# A minibinder against a nucleotidyltransferase family protein from Chloroflexota

The target is a nucleotidyltransferase family protein from Chloroflexota, bound here by a 79-residue minibinder.

Target sequence: MVIARLARLGVRYYVTGSEALAIYAEPRQTQDTDLVVGLDPGRYARRIRPAFEDAYAVSDPMRSGHRTFGSLIATDGSGKVDLIMRDDDAWGRSAFERRVLREDPGLGRAWFSSPEDLLLAKLEWSEGRSELQLRDCRSIVRLDPALDWPYLERWAAQLGLMALLESIGAG

Starting design: YIDFGKDLSPEDVKLFASVVAKGLLLYKNGKKAKKKFEKNPKLFEEFKKEFKELFDKQKDKLSEKKYKEYLEIYKFLNE

A model of the two together, with the target as the first chain:
């Protein structure tokens, strides 16, 4: 399993995307696992490919802005995992520090994004261009009454996401 | 890594990585794996089109070596 191999490599991770959404909001069907990994993108080819290529097809690393992506597809057909490597920054470090350990039917015991950091990630990902991501954010707000709004506002301001955050909170 | 800057959204780049991983899976597992996918010909043709369009559209962002690697996979898919 991918998360077990990441742990053996000493690579920190947390689950994000639809599987993390299922913990905090109305779930969406997914067959994919999305992981943020604490790995410098320049080390992907040396650390990820050798550790996984015996059992996975491993994509080249592909960068958009401050994020680099890799995709792993199990050769036995058991599933696909997408790896997300964010450039180091203060929010990214906070998100790793705030990750939560949860039991998941499909993944077992695994690290997950906090609900606040999942919301921020979805706002950053969408930048107002993905109605699905914004709908997910509204679902988190509606179903998680204990969100830390000062934390959300502080990081949304620093990430340039305040207008988006306000639109989610109002709706 | 292959850097798309801001020319592709992060959603599109993540998709590209996934499409490449699937293409690699089929290439490494050979004709048997391809034959299983071909049993749904509409999905297979859509996949091949998506694979080719993605790396062709972004040819400027790929090294010559990487473009040739993807083209080799594409040729295998069409055998």
């Amino acid at each position: 399993m991918v998360i077990a191999r990441l742990a053996r490599l000493g690579v920190r991770y947390y689950v994000t995307g639809s599987e993390a959404l299922a913990i905090y909001a109305e779930p969406r069907q997914t067959q994919d696992t999305d992981l943020v990994v604490g790995l410098d993108p320049g080390r992907y080819a040396r650390r990820i490919r050798p550790a996984f290529e015996d059992a996975y097809a491993v994509s080249d690393p592909m960068r958009s802005g401050h994020r680099t992506f890799g995709s792993l597809i199990a050769t036995d057909g058991s599933g696909k995992v997408d790896l997300i490597m964010r450039d180091d920054d203060a929010w990214g470090r906070s998100a790793f520090e705030r990750r939560v350990l949860r039991e998941d039917p499909g993944l077992g015991r695994a690290w997950f994004s906090s609900p606040e950091d999942l919301l921020l990630a979805k706002l950053e990902w969408s930048e107002g261009r993905s109605e699905l991501q914004l709908r997910d954010c509204r679902s988190i707000v509606r179903l998680d009454p204990a969100l830390d709004w000062p934390y959300l506002e502080r990081w949304a301001a620093q990430l340039g996401l305040m207008a988006l955050l306000e639109s989610i909170g109002a709706g | 890594y292959i850097d798309f800057g801001k020319d592709l959204s992060p959603e599109d780049v993540k998709l590209f990585a996934s499409v490449v991983a699937k293409g690699l899976l089929l290439y490494k597992n050979g004709k048997k794996a391809k034959k299983k996918f071909e049993k749904n010909p509409k999905l297979f043709e859509e996949f091949k089109k998506e694979f080719k369009e993605l790396f062709d559209k972004q040819k400027d962002k790929l090294s010559e070596k990487k473009y040739k690697e993807y083209l080799e996979i594409y040729k295998f898919l069409n055998e």

Every structure and every binding outcome below comes from a structure prediction model; none has been measured in an assay.

## The first turn of helix 1

The first variant changes the starting design, which serves as the first parent, by one mutation, P10->V. P10 opens the binder's helix 1 and lies against R67, F69 and W125 of the target. The predicted effect is strongly negative, and the parent stays as it was. V10 keeps its contact with F69 and W125 but loses R67, and the binder's Y1 no longer reaches the target's P41. These are small losses for so large a drop, so the contacts alone do not explain it.

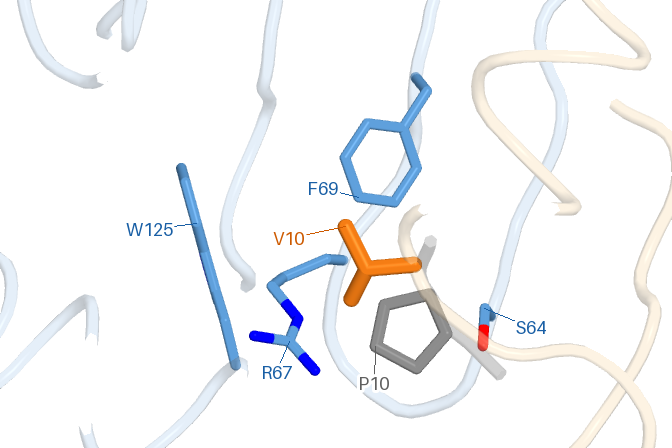
Close-up of P10->V, with the old side chain in gray, the new one in orange and target residues S64, R67, F69 and W125 in blue. Each close-up shows one of several predicted models, with close polar atoms joined by dashes; only those that persist from model to model count as bonds in the text.

## The leading loop and the middle of helix 1

The next variant combines F4->D/S18->Y/K22->V. In the parent, F4 sits in the loop before helix 1, where its ring covers the target's M62 and its backbone pairs with that of R63. S18, midway along the helix, hydrogen-bonds to the target's K80 and D82, while K22 makes only marginal contact with I73. This variant is expected to be a much weaker binder and is not kept. The model cannot place it reliably on the target, so no new contacts can be read. Putting a charged aspartate where a nonpolar ring met M62 is a plausible cause, but the three mutations cannot be separated.

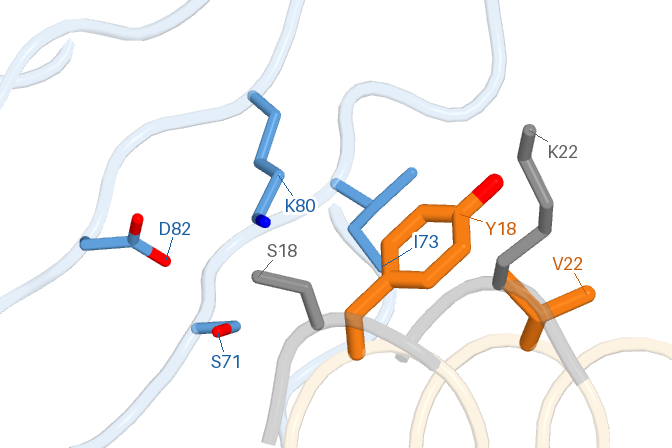
Close-up of S18->Y and K22->V, with target residues S71, I73, K80 and D82.

## The far end of helix 1

N29->T acts near the end of helix 1, where N29 only grazes the target's T75. The predicted effect is neutral, and the parent is retained. T29 makes firmer contact with T75, and the neighbouring K28 gains a side-chain hydrogen bond to the backbone of the target's Y56. Both changes look favorable, yet neither shows in the outcome; the contacts do not say why.

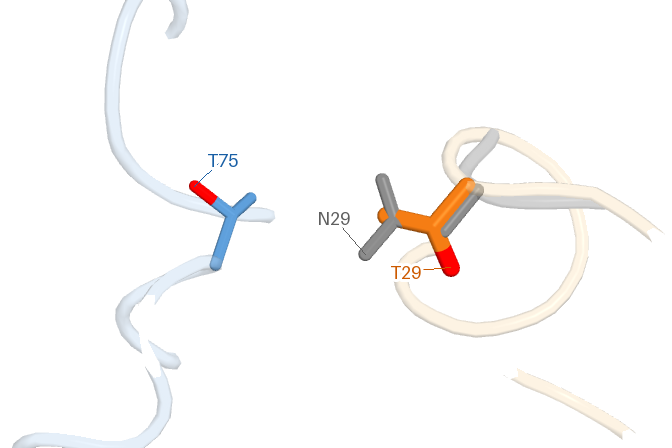
Close-up of N29->T, with target residue T75.

## Position 10 and the surface around W125

The next variant carries P10->G/L24->E/I73->V. P10 has the contacts described above. The binder's L24, on helix 1, makes slight contact with A57, V58 and S59 of the target, and the binder's I73, on helix 4, has no steady target contact. The variant is expected to be a much weaker binder, so the parent is unchanged. G10 is left with marginal contacts, and E24 comes close to the target's D60. Two negative charges near each other probably repel, which may account for part of the drop. Elsewhere, S18 loses its hydrogen bond to K80 and V20 its contact with S59.

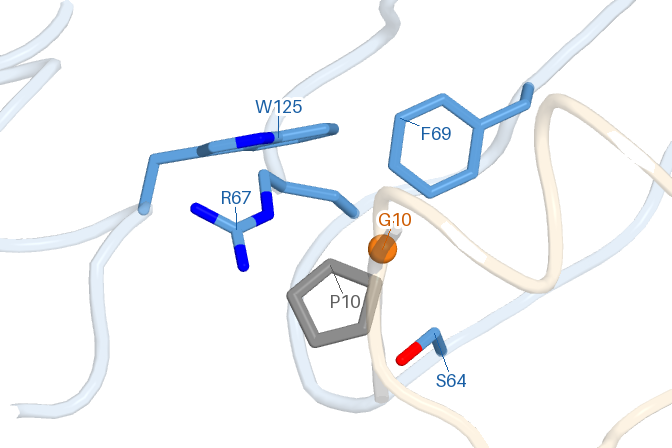
Close-up of P10->G, with target residues S64, R67, F69 and W125.

E11->R reverses a charge one residue further along helix 1, where E11 lies against the target's W125. The predicted effect is positive, and this variant becomes the new parent. R11 rests against the same tryptophan, so the contact is kept while its character changes. A positive charge often sits well beside an aromatic ring, which may be the reason.

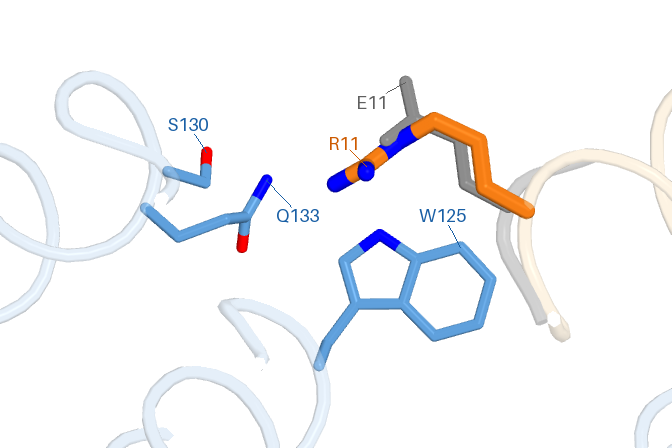
Close-up of E11->R, with target residues W125, S130 and Q133.

Y1->Q/P10->G/L54->V is built on that parent. Y1, in the loop, touches P41, P61 and R63 of the target; P10 now reaches S64 as well as R67, F69 and W125; L54, on helix 3, has no steady contact. This variant is expected to be a stronger binder and replaces the parent. Q1 keeps only P61, V54 grazes M62, and G10 forms a backbone hydrogen bond to S64. The binder's A17 now meets F69 and G70, and L25 meets I73, although F16 loses its packing against M62. Removing the side chain at position 10 may let the helix sit closer to the target, but the gain belongs to the three mutations together.

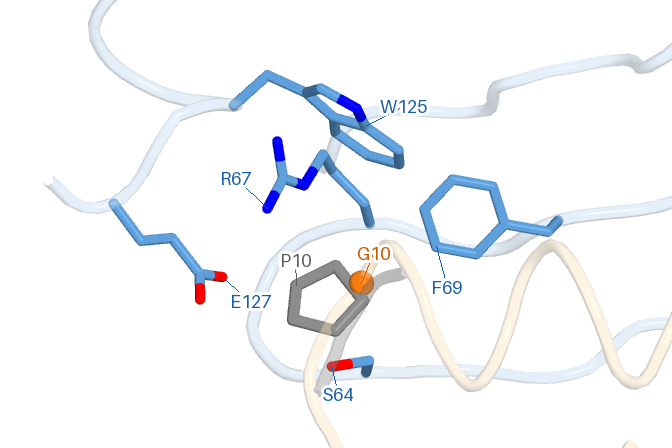
Close-up of P10->G, with target residues S64, R67, F69, W125 and E127.

## The nonpolar face of helix 1

V13->A/F16->M/L24->A changes three nonpolar side chains of helix 1. V13 covers the target's M62, S64 and F69, F16 is in slight contact with M62, and L24 borders A57, V58 and S59. The predicted effect is strongly negative, and the parent remains. A13 loses S64, M16 gains firmer contact with M62, and A24 has no steady contact. In the loop, I2 loses its backbone pairing with P61, and F4 its packing against M62. Less nonpolar bulk at positions 13 and 24 is a likely cause, though this variant does not show which matters more.

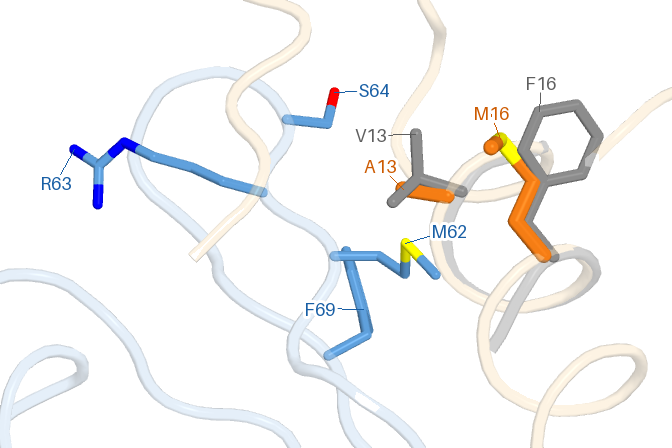
Close-up of V13->A and F16->M, with target residues M62, R63, S64 and F69.

L24->A is then made alone, removing the leucine's light contact with A57, V58 and S59. It is expected to be a much weaker binder, and the parent is kept. A24 reaches nothing steadily, and L25 loses the target's I73, while A21 gains S59. With no other mutation present, the drop belongs to position 24. The leucine's bulk seems to matter more than its few contacts suggest, perhaps by keeping water away from this nonpolar patch.

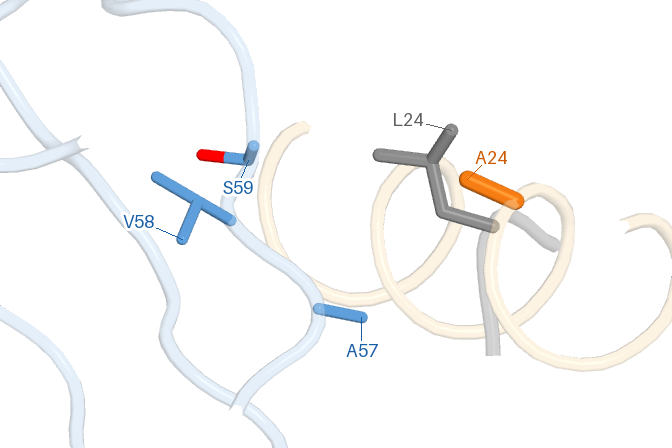
Close-up of L24->A, with target residues A57, V58 and S59.

## Position 18, between K80 and D82

D12->E/S18->D/K35->E brings a negative charge to position 18, where S18 hydrogen-bonds to the target's K80 and D82. D12 and K35 have no steady target contact. The predicted effect is negative, and the variant is set aside. D18 forms a salt bridge with K80 and a hydrogen bond to S71, but lies close to the like-charged D82. E12 and E35 still touch nothing steadily, and A17 loses F69. Attraction to K80 and repulsion from D82 probably work against each other, so the contacts at position 18 do not settle the cause.

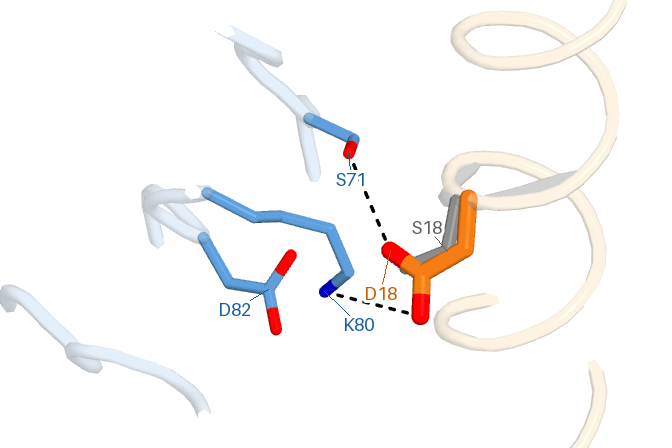
Close-up of S18->D, with target residues S71, K80 and D82.

S18->D/V20->S/N29->K places the same aspartate in different company. In the parent, V20 covers the target's S59 and M62, and N29 is in slight contact with T75. The predicted effect is neutral, and the parent does not change. D18 again pairs with K80 beside D82. S20 keeps only marginal contacts, whereas K29 lies against T75 and hydrogen-bonds to its backbone. The gain at 29 may offset the loss at 20, though the variant cannot prove it.

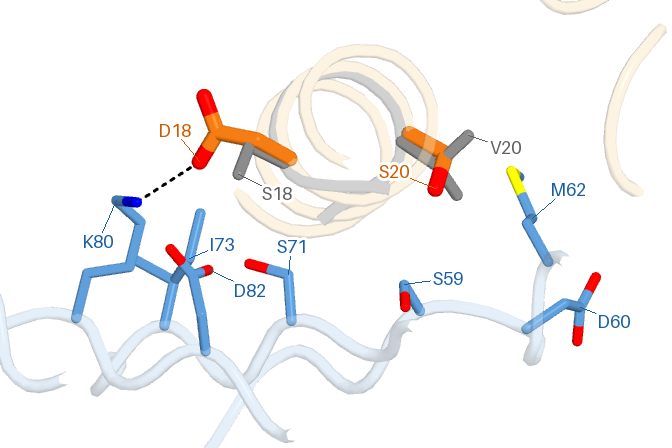
Close-up of S18->D and V20->S, with target residues S59, D60, M62, S71, I73, K80 and D82.

## The start of helix 1 and its leading loop

G10->Q/L24->A/K36->E returns to position 10, where G10 makes a backbone hydrogen bond to the target's S64. L24 has its light contacts, and K36, on helix 2, has none that are steady. The variant is expected to be a much weaker binder and is dropped. Q10 lies against F69 and W125 but loses the bond to S64, A24 and E36 have no steady contact, and D3 loses its salt bridge with R63. Since L24->A alone gives a similarly large predicted drop, it may be enough to explain this one, and Q10 cannot be judged.

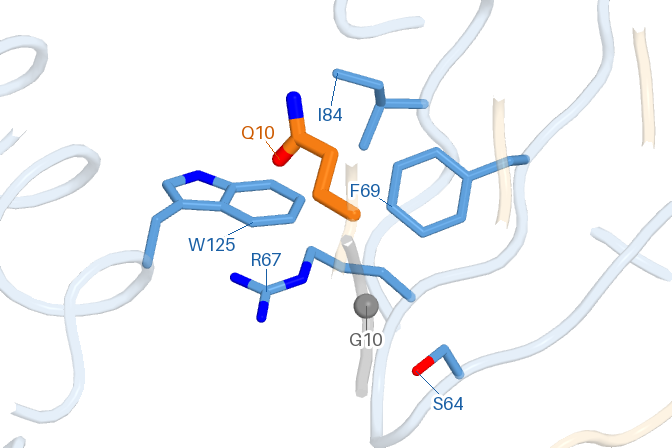
Close-up of G10->Q, with target residues S64, R67, F69, I84 and W125.

I2->S/G10->A/F16->Q affects both the loop and the helix. I2 pairs backbone to backbone with the target's P61 and R63, G10 bonds to S64, and F16 lies at the edge of M62. The predicted effect is negative, and the parent stays in place. A10 keeps the backbone bond to S64 and adds contact with F69 and W125, and Q16 still grazes M62. S2, however, has no steady contact, D3 loses R63, and F4 loses M62. The weakened loop is the likeliest cause, although the mutations were not separated.

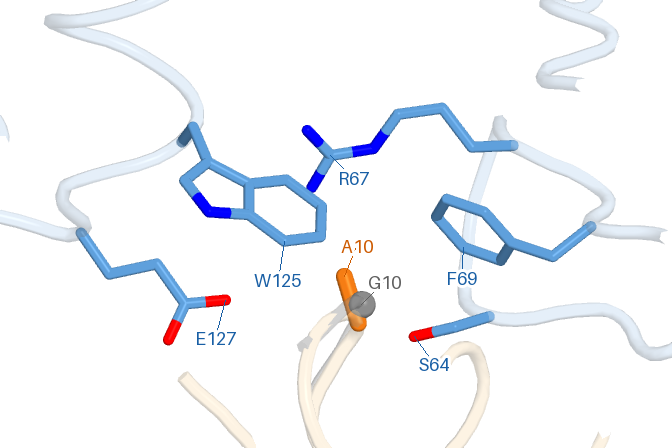
Close-up of G10->A, with target residues S64, R67, F69, W125 and E127.

## The helix core and the loop backbone

Q1->D/A21->P/K28->R spans the loop and helix 1. Q1 touches the target's P61, A21 fits against S71 and I73, and the side chain of K28 hydrogen-bonds to the backbone of E53 and Y56. This variant is expected to be a much weaker binder, and the parent is kept. The model finds no dependable placement, so the new contacts are unknown. Proline disrupts the middle of a helix, making A21->P the likeliest cause, though not an isolated one.

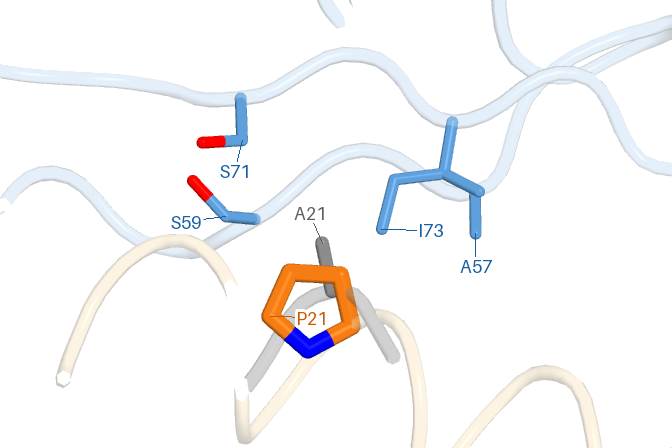
Close-up of A21->P, with target residues A57, S59, S71 and I73.

F4->W/G5->P/K14->R alters three contact residues. F4 covers M62 and pairs with the backbone of R63, G5 pairs with the backbone of G65, and K14 forms a salt bridge with D34 while lying against F69, D82 and W125, all on the target. The predicted effect is strongly negative, and the variant is not carried forward. Again the binder cannot be placed with confidence. Proline's ring restricts backbone pairing, so G5->P is a reasonable suspect; arginine at least keeps the positive charge of K14.

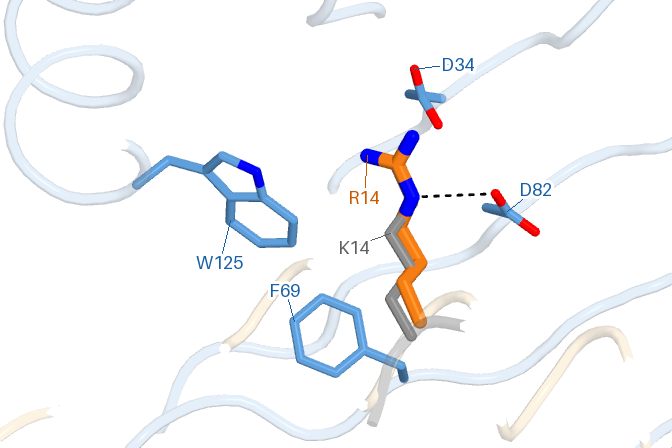
Close-up of K14->R, with target residues D34, F69, D82 and W125.

## Helix 4, away from the contact surface

L71->S replaces a leucine on helix 4 that has no steady target contact. The predicted effect is neutral, and the parent is unchanged. S71 makes no steady contact either, which fits a position outside the interface.

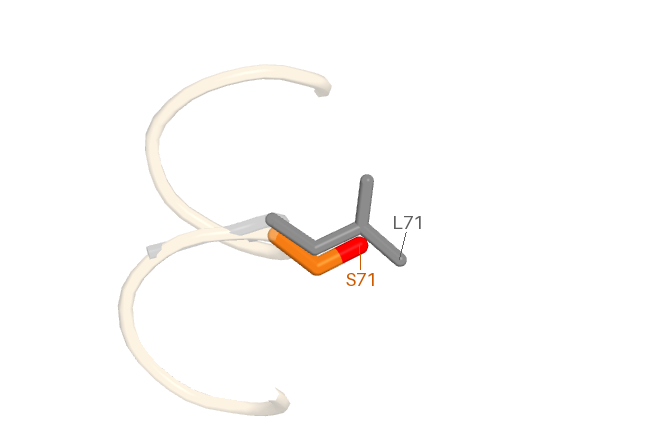
Close-up of L71->S, with no target residue close enough to be drawn.

The overall best is therefore the variant that carries Y1->Q/P10->G/E11->R/L54->V relative to the starting design. It is expected to be a stronger binder than that design.

Final design: QIDFGKDLSGRDVKLFASVVAKGLLLYKNGKKAKKKFEKNPKLFEEFKKEFKEVFDKQKDKLSEKKYKEYLEIYKFLNE

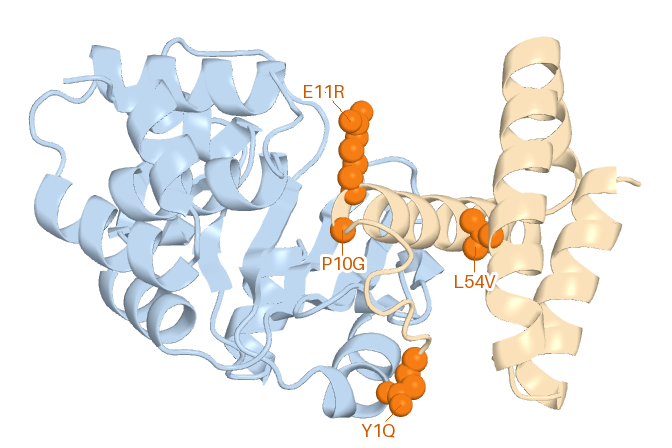
The whole final complex, with the target in pale blue, the binder in pale orange and the side chains that differ from the start as orange spheres.

## What this target wants from a binder

The predictions favor a binder whose leading loop pairs with the target's backbone from P61 to G65 and whose helix 1 lies across the neighbouring strands. In the loop, I2, F4 and G5 carry the pairing, and F4 adds a nonpolar ring over M62. Variants that change these residues all fare worse, but always alongside other mutations.

On helix 1, the clearest requirement is a leucine at position 24: alanine alone is predicted to cost much, and the variant with glutamate there, near D60, also does badly. V13, V20 and L25 supply further nonpolar contact, and A21 suits a small side chain that keeps the helix intact. Position 10 is less settled. Valine is unfavorable in place of proline, while glycine appears in both a strongly negative variant and the best one.

Charge should match the surface. Arginine at 11 is favored beside W125, and K14 and K66 offer positive charge to D34 and D60. Serine at 18 satisfies both K80 and D82; aspartate there brings no predicted benefit. Position 29 tolerates threonine, and lysine in company, without clear gain. The features to avoid are negative charge near D60, proline within helix 1 or the pairing loop, and loss of nonpolar bulk at position 24.